An arginine juts from a helix on the target, a FeoA family protein from Halanaerobium, with an aspartate and a leucine about a turn further along. That patch and the neighbouring strands form the site for our binder, a nanobody. All the structures and outcomes here are computed predictions, untested by experiment.

The target sequence: MRENIIPLGLLPSGQKAKIVDNQSYGRGLLRRLEDLGLNIGTEIEVIAAGNPGPFLLAIQNQQVALGQNLAAKIMVKNKIY

The starting nanobody: QVQLVETGGGLVQAGGSLRLSCAASGSTSSVGLYGWFRQAPGKEREFVATIPWGDGSTYYADSVKGRFTISRDNGKNMVYLQMHSLKPEDTAIYYCAAYRYIPRLEAYILSYWGQGTQVTVSS

Computed backbone of the complex, before any changes:
């Protein structure tokens, strides 16, 4: 059961997660993830879960904001606190 | 290049109000999102609020929701943070931040910071 693998766009603020591989990623999406520093295996923290509005992430030393469309395509595995 | 300059910080008693301003200059047409962050002594810089340039919704950290309002003046490249009901816990250096919109990535990258303005809330 993969019940802890969900779209990034569904995470609440403050949630930490790890980006996981997904068969639906195309080559274009994988390149965009790489260019944003959102590689598979990267740990992220949701800073602000805008809806509607940008979805803010912290990635090590960088911060990026994603539109809801992109945030819905990226799959993550939740970290349990 | 974008320059961000914060003003409006100062000393205020608990329960009081302040309004911070952030003046953006330079190649501001590439900025799609502005935000405020703050850093209290001994803590990591934390998110406060964002406002998109154009259509979209403002968003706030839970700790300031209902007390702080982010706004902008489209004609003047100004972003504001109105703070009410201030608490000693709000004491921090407040930073304006700007994200460049990257159309190919359909994403915003935090690219510019101001120098910060000190807000001190006394009990």
């Amino acid at each position: 059961m993969r019940e802890n693998i969900i779209p990034l766009g569904l995470l609440p603020s403050g949630q930490k997660a790890k980006i996981v591989d997904n068969q639906s990623y195309g080559r274009g999406l994988l390149r965009r993830l790489e260019d944003l520093g959102l590689n598979i295996g990267t740990e992220i923290e949701v800073i602000a879960a805008g809806n509607p509005g940008p979805f803010l992430l912290a990635i090590q030393n960088q911060q990026v904001a994603l539109g809801q469309n992109l945030a819905a395509k990226i799959m993550v595995k939740n970290k349990i606190y | 290049q974008v320059q961000l300059v914060e003003t409006g910080g100062g000393l205020v008693q608990a329960g009081g109000s302040l309004r911070l301003s952030c003046a953006a200059s330079g190649s501001t047409s590439s900025v799609g999102l502005y935000g405020w962050f703050r850093q209290a002594p001994g803590k990591e810089r934390e998110f406060v609020a964002t406002i998109p340039w154009g259509d979209g919704s403002t968003y706030y950290a839970d700790s300031v929701k209902g007390r702080f309002t982010i706004s902008r003046d489209n004609g003047k490249n100004m972003v504001y943070l109105q703070m009410h009901s201030l608490k000693p816990e709000d004491t921090a250096i407040y930073y304006c931040a700007a994200y460049r919109y990257i159309p190919r990535l359909e994403a915003y990258i935090l690219s510019y910071w101001g120098q910060g303005t000190q807000v001190t809330v006394s009990s």

Numbering runs sequentially along each chain, with no antibody scheme. The binder's CDR3 lies against the target's R32, D35 and L36 and pairs backbone to backbone with the strand carrying Q63 and A65. CDR1, CDR2 and part of the framework cover the surface from I47 to L56. Each mutant makes one change to the binder and is compared with the parent sequence, the best design so far.

We begin with S57N in CDR2, where the serine only grazes the target's P52 and P54. Swap in asparagine and the binder ends up weaker in the prediction. It brushes P52 alone, and the binder's Y59 loses its hydrogen bond to the target's A49 backbone, so the larger side chain may nudge CDR2 out of place.

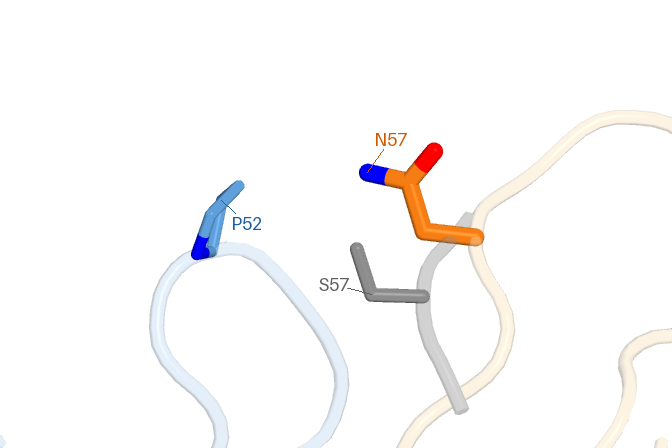
S57N beside the target's P52, with the old side chain in gray, the new one in orange and target residues in blue. The close-ups each come from a single predicted structure, whose polar contacts are dashed; the discussion ignores those that don't recur across predictions.

Y108S changes a CDR3 tyrosine that rests on the target's A65 and hydrogen-bonds to it through the backbone. My read is a predicted gain in affinity, and this becomes the parent sequence. Serine keeps the backbone bond, while the binder's L33 now reaches A65 and its Y99 bonds to the target's Q63. Removing the ring probably lets these neighbours settle closer.

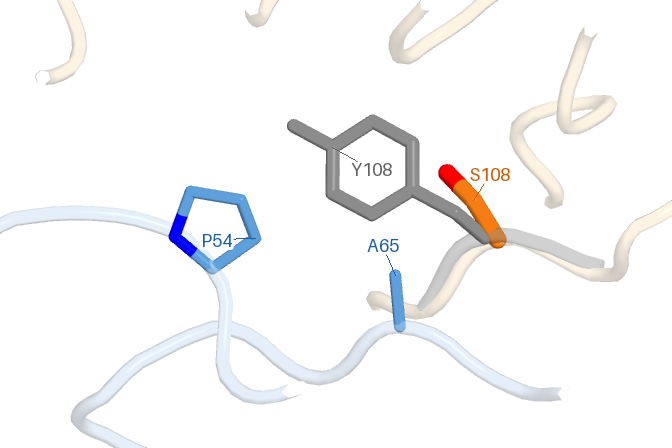
Y108S with the target's P54 and A65.

L33Y replaces the CDR1 leucine lying against the target's P54 and A65. This mutant is predicted to bind less well than the parent sequence. Tyrosine touches the same residues, but the binder's Y59 loses a hydrogen bond to the target's S13, and its R104 sits near the like-charged R31. The extra bulk may shift the binder without buying new packing.

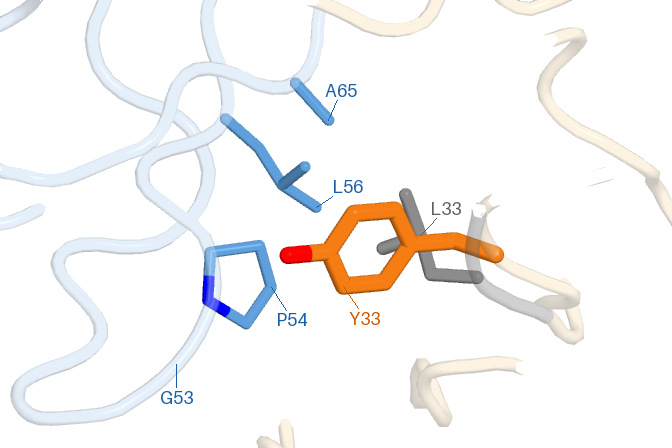
L33Y with the target's G53, P54, L56 and A65.

S108I alters the serine whose backbone pairs with the target's A65. Frankly, the prediction looks like a long step backward. The model cannot place the binder reliably. Since both tyrosine and serine are accommodated, size alone is no explanation; branching next to the backbone may be the trouble.

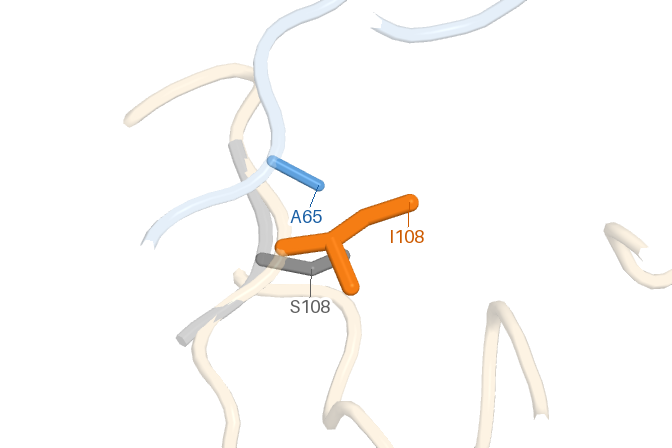
S108I beside the target's A65.

L110P changes a CDR3 leucine that leans on the target's Q63 and shares a backbone hydrogen bond with it. Put proline here and the expected binding is far weaker. No dependable pose emerges. Proline has no amide hydrogen and restricts the backbone, which likely disrupts the strand pairing.

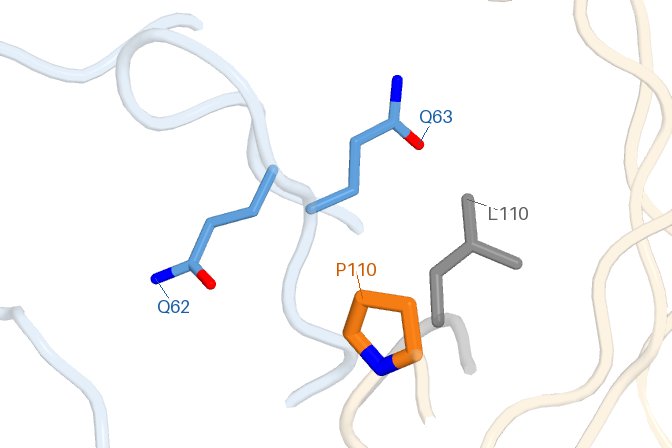
L110P with the target's Q62 and Q63.

Y99R replaces the CDR3 tyrosine that contacts the target's L56, Q63 and A65 and hydrogen-bonds to Q63. I read this as a large loss in predicted affinity. The docking becomes uncertain, perhaps because a flexible, charged side chain is a poor substitute for a ring on this largely nonpolar surface.

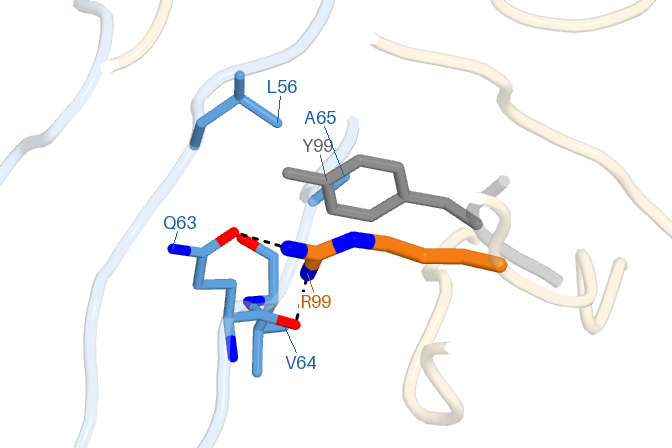
Y99R with the target's L56, Q63, V64 and A65.

E106R reverses the charge of a CDR3 glutamate that forms a salt bridge with the target's R32. The mutant outperforms the parent sequence in modelled binding and takes its place. The new arginine sits near R32, positive beside positive, and the binder's Y59 loses its bond to the target's S13. These contacts do not explain the gain, though they suggest the salt bridge is dispensable.

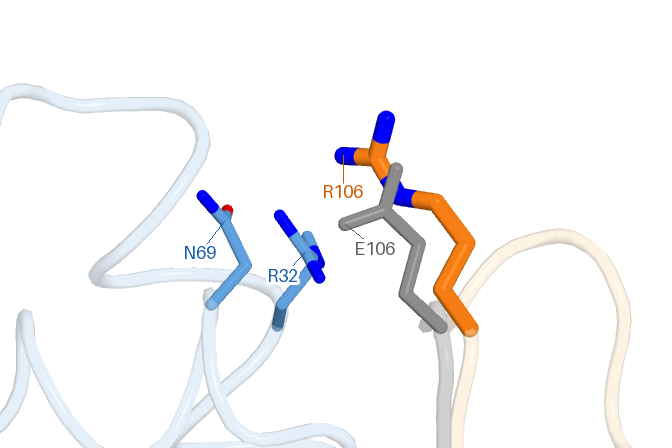
E106R with the target's R32 and N69.

R106S shortens that same arginine, next to the target's R32. This looks like a step backward in predicted binding. Serine makes only glancing contact with the target's R32, G67 and L70. Relieving the like charges is evidently not enough, and arginine may offer something through its length.

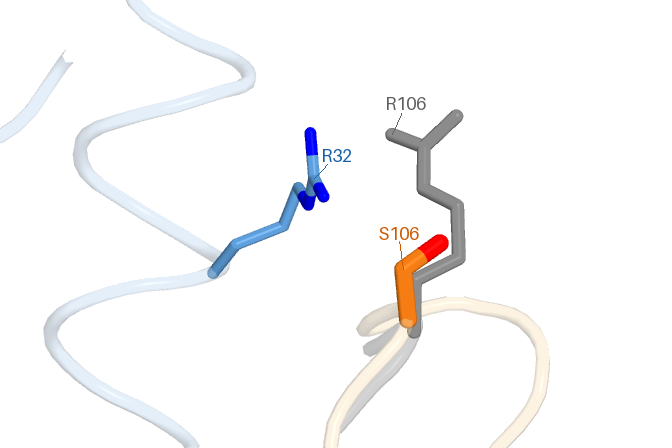
R106S beside the target's R32.

A107M enlarges a CDR3 alanine that sits against the target's L36. With methionine, the binder ends up much weaker in the model. The side chain reaches the target's L38 and L70 as well as L36. More contact need not mean a better fit, and I suspect this space is too tight.

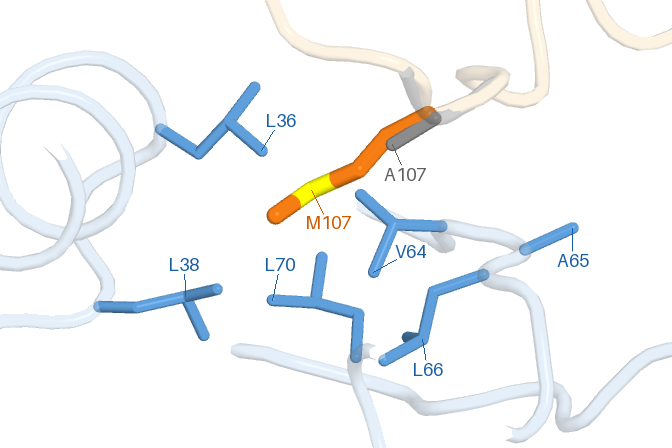
A107M with the target's L36, L38, V64, L66 and L70.

Y99S removes the binder's ring from the target's L56, Q63 and A65, along with its hydrogen bond to Q63. My reading is a steep drop in computed affinity. The model finds no convincing complex. Serine keeps a hydroxyl but is presumably too short to fill the space.

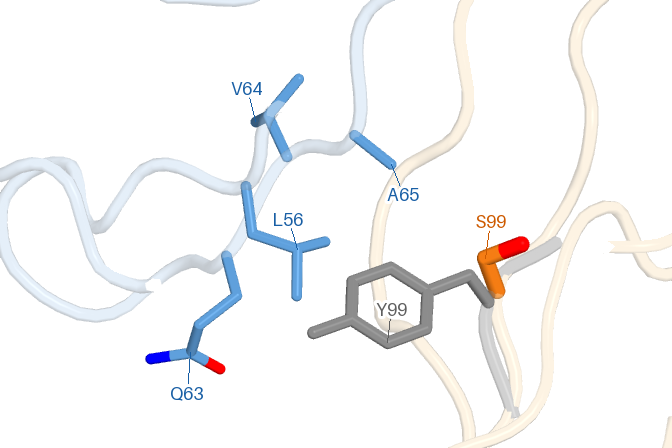
Y99S with the target's L56, Q63, V64 and A65.

Y99H puts a different ring in place of that tyrosine, against the same target residues. It is predicted to fall far short of the parent sequence. Histidine hardly reaches L56, Q63 or A65, and the binder's Y59 loses its hold on the target's A49 while picking up P54. A smaller, more polar ring seems insufficient.

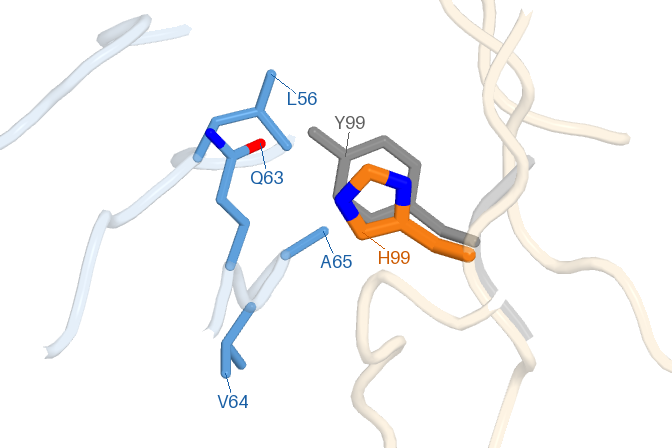
Y99H with the target's L56, Q63, V64 and A65.

L105S changes the CDR3 leucine that nestles against the target's R32, D35 and L36, with a backbone hydrogen bond to R32. This looks like a major setback for predicted binding. The binder has no reliable placement. Serine could still make the backbone bond, so the missing hydrophobic bulk is the likely cause.

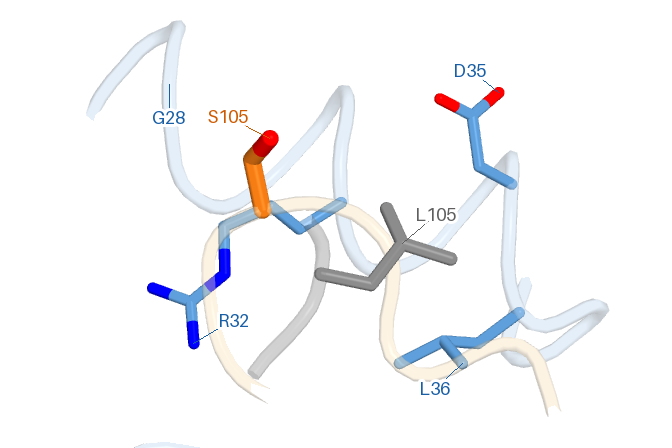
L105S laid onto the parent sequence's pose, with the target's G28, R32, D35 and L36.

Y59L replaces the CDR2 tyrosine that lies along the target's A48, A49 and G50 and hydrogen-bonds to the A49 backbone. Swap in leucine and we get a stronger predicted binder, the new parent sequence. Leucine keeps A48 and A49 and adds the target's P54 and L56. That nonpolar fit appears to outweigh losing both the A49 bond and the contacts between the binder's Y99 and the target's Q63.

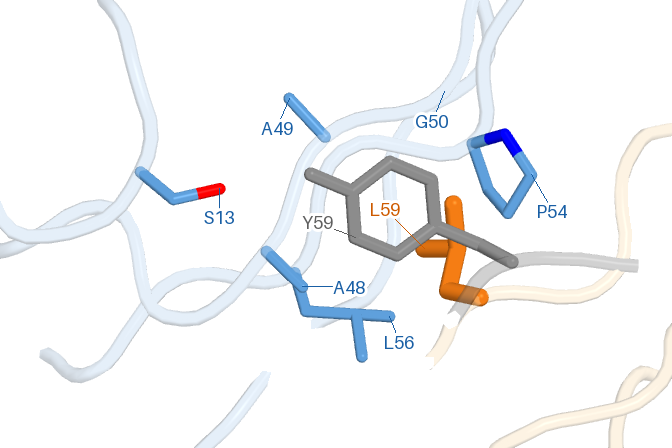
Y59L with the target's A48, A49, G50, P54 and L56.

L59R puts a charge where that leucine meets the target's A48, A49, P54 and L56. I read it as a loss in modelled affinity. Arginine touches A48 and G50 and bonds to the target's P52 backbone, but gives up P54 and L56, and the binder's L33 also leaves P54. Again, hydrophobic packing seems worth more here than a hydrogen bond.

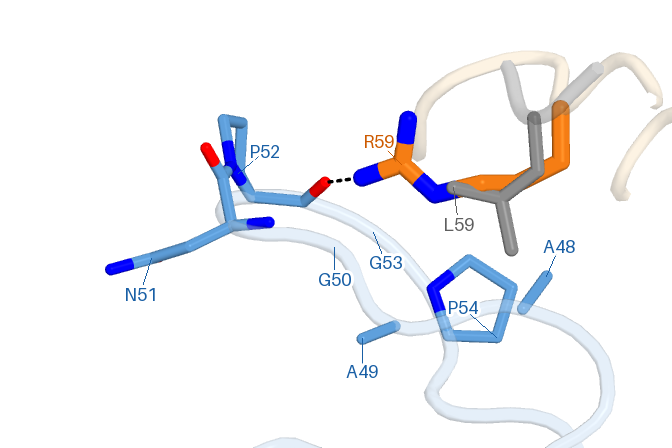
L59R with the target's A48, G50, P52 and P54.

L105Q offers a polar side chain of roughly similar size in place of the binder's leucine on the target's R32, D35 and L36. Its predicted binding is far below that of the parent sequence. No trustworthy pose results. Taken with serine, this suggests the helix needs a nonpolar partner here as well as bulk.

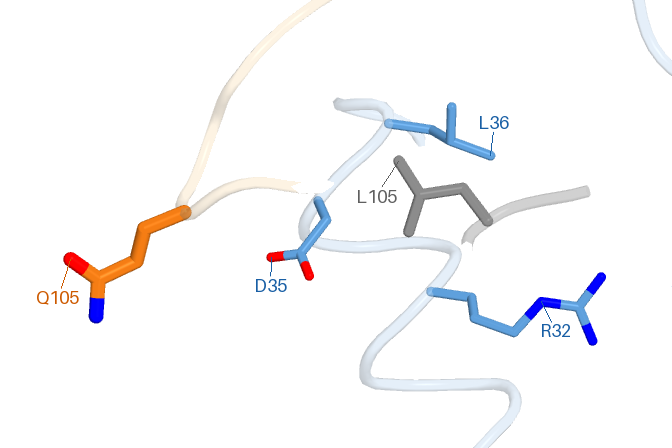
L105Q laid onto the parent sequence's pose, with the target's R32, D35 and L36.

A107T adds a small branch to the binder's alanine beside the target's L36. In the prediction, this looks like a step down. Threonine also reaches the target's L66, but the binder's I109 moves from L36 to V64 and its L33 loses P54. Although the binder's S57 gains a backbone bond to the target's G53, the branch seems to displace useful packing.

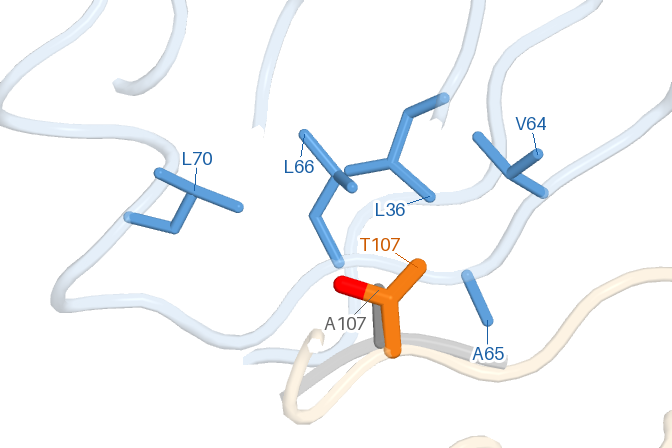
A107T with the target's L36, V64, L66 and L70.

R104Y replaces the CDR3 arginine that forms a salt bridge with the target's D35. Make this swap and the binder is expected to bind about as well as the parent sequence, which stays unchanged. Tyrosine hydrogen-bonds to D35, and the binder's S57 gains a backbone bond to the target's G53. A neutral donor apparently serves as well as a charge.

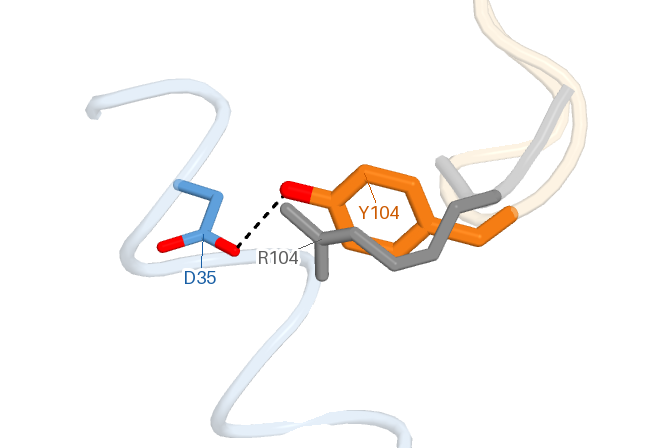
R104Y beside the target's D35.

Y99T changes the binder's tyrosine, which now rests on the target's V64 and A65. My read is a severe loss of predicted affinity. Threonine makes no lasting contact, the binder's T50 and L59 come off the target's L56, and its L33 comes off P54. The tyrosine probably supports the packing around it.

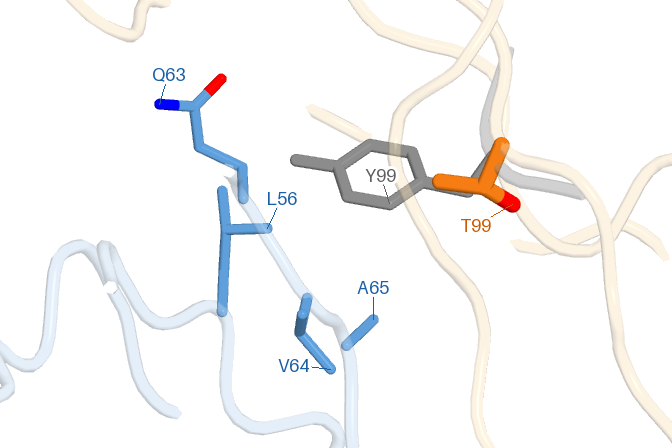
Y99T with the target's L56, Q63, V64 and A65.

A107V gives the binder's alanine on the target's L36 a purely nonpolar branch. The mutant underperforms the parent sequence in computed binding. Valine adds the target's V64 and L66, but the binder's I109 again loses L36 and its L33 loses P54. With threonine and methionine, this points to crowding rather than polarity.

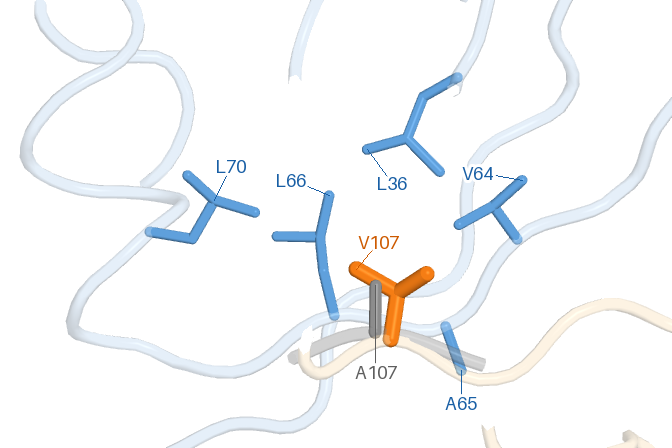
A107V with the target's L36, V64, L66 and L70.

The best design carries Y59L, E106R and Y108S. It is predicted to bind far better than the starting nanobody, with a confidently modelled interface.

Its sequence: QVQLVETGGGLVQAGGSLRLSCAASGSTSSVGLYGWFRQAPGKEREFVATIPWGDGSTLYADSVKGRFTISRDNGKNMVYLQMHSLKPEDTAIYYCAAYRYIPRLRASILSYWGQGTQVTVSS

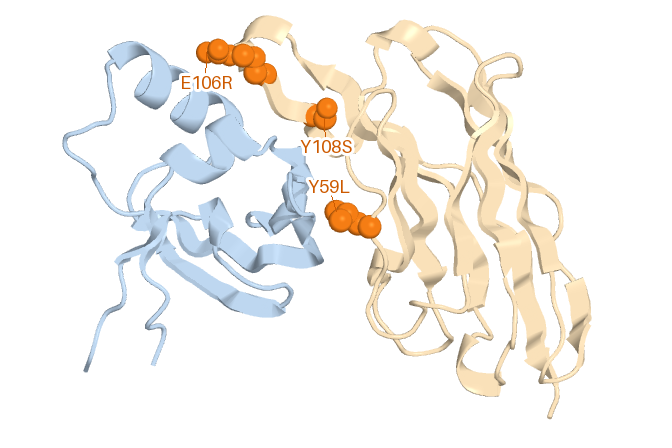
The final complex, with the target in pale blue, the binder in pale orange and the side chains that differ from the start as orange spheres.

For this target, the predictions favor a binder anchored by leucine at 105 against the target's helix and tyrosine at 99 over its V64 and A65. They also favor backbone pairing from binder positions 108 and 110 to the target's A65 and Q63, with serine at 108 and leucine at 110. Around the target's P54 and L56, the preference is for leucine at binder positions 33 and 59, with serine at 57. The binder's F37, F47, T50 and I109 add packing, but none is varied here.

Charge pairing appears less important: arginine or tyrosine at 104 serves the target's D35, and arginine is preferred at 106 despite the nearby R32. The predictions argue against polar replacements at 105, smaller or charged residues at 99, isoleucine at 108, proline at 110 and enlarging the alanine at 107, even when that adds contacts.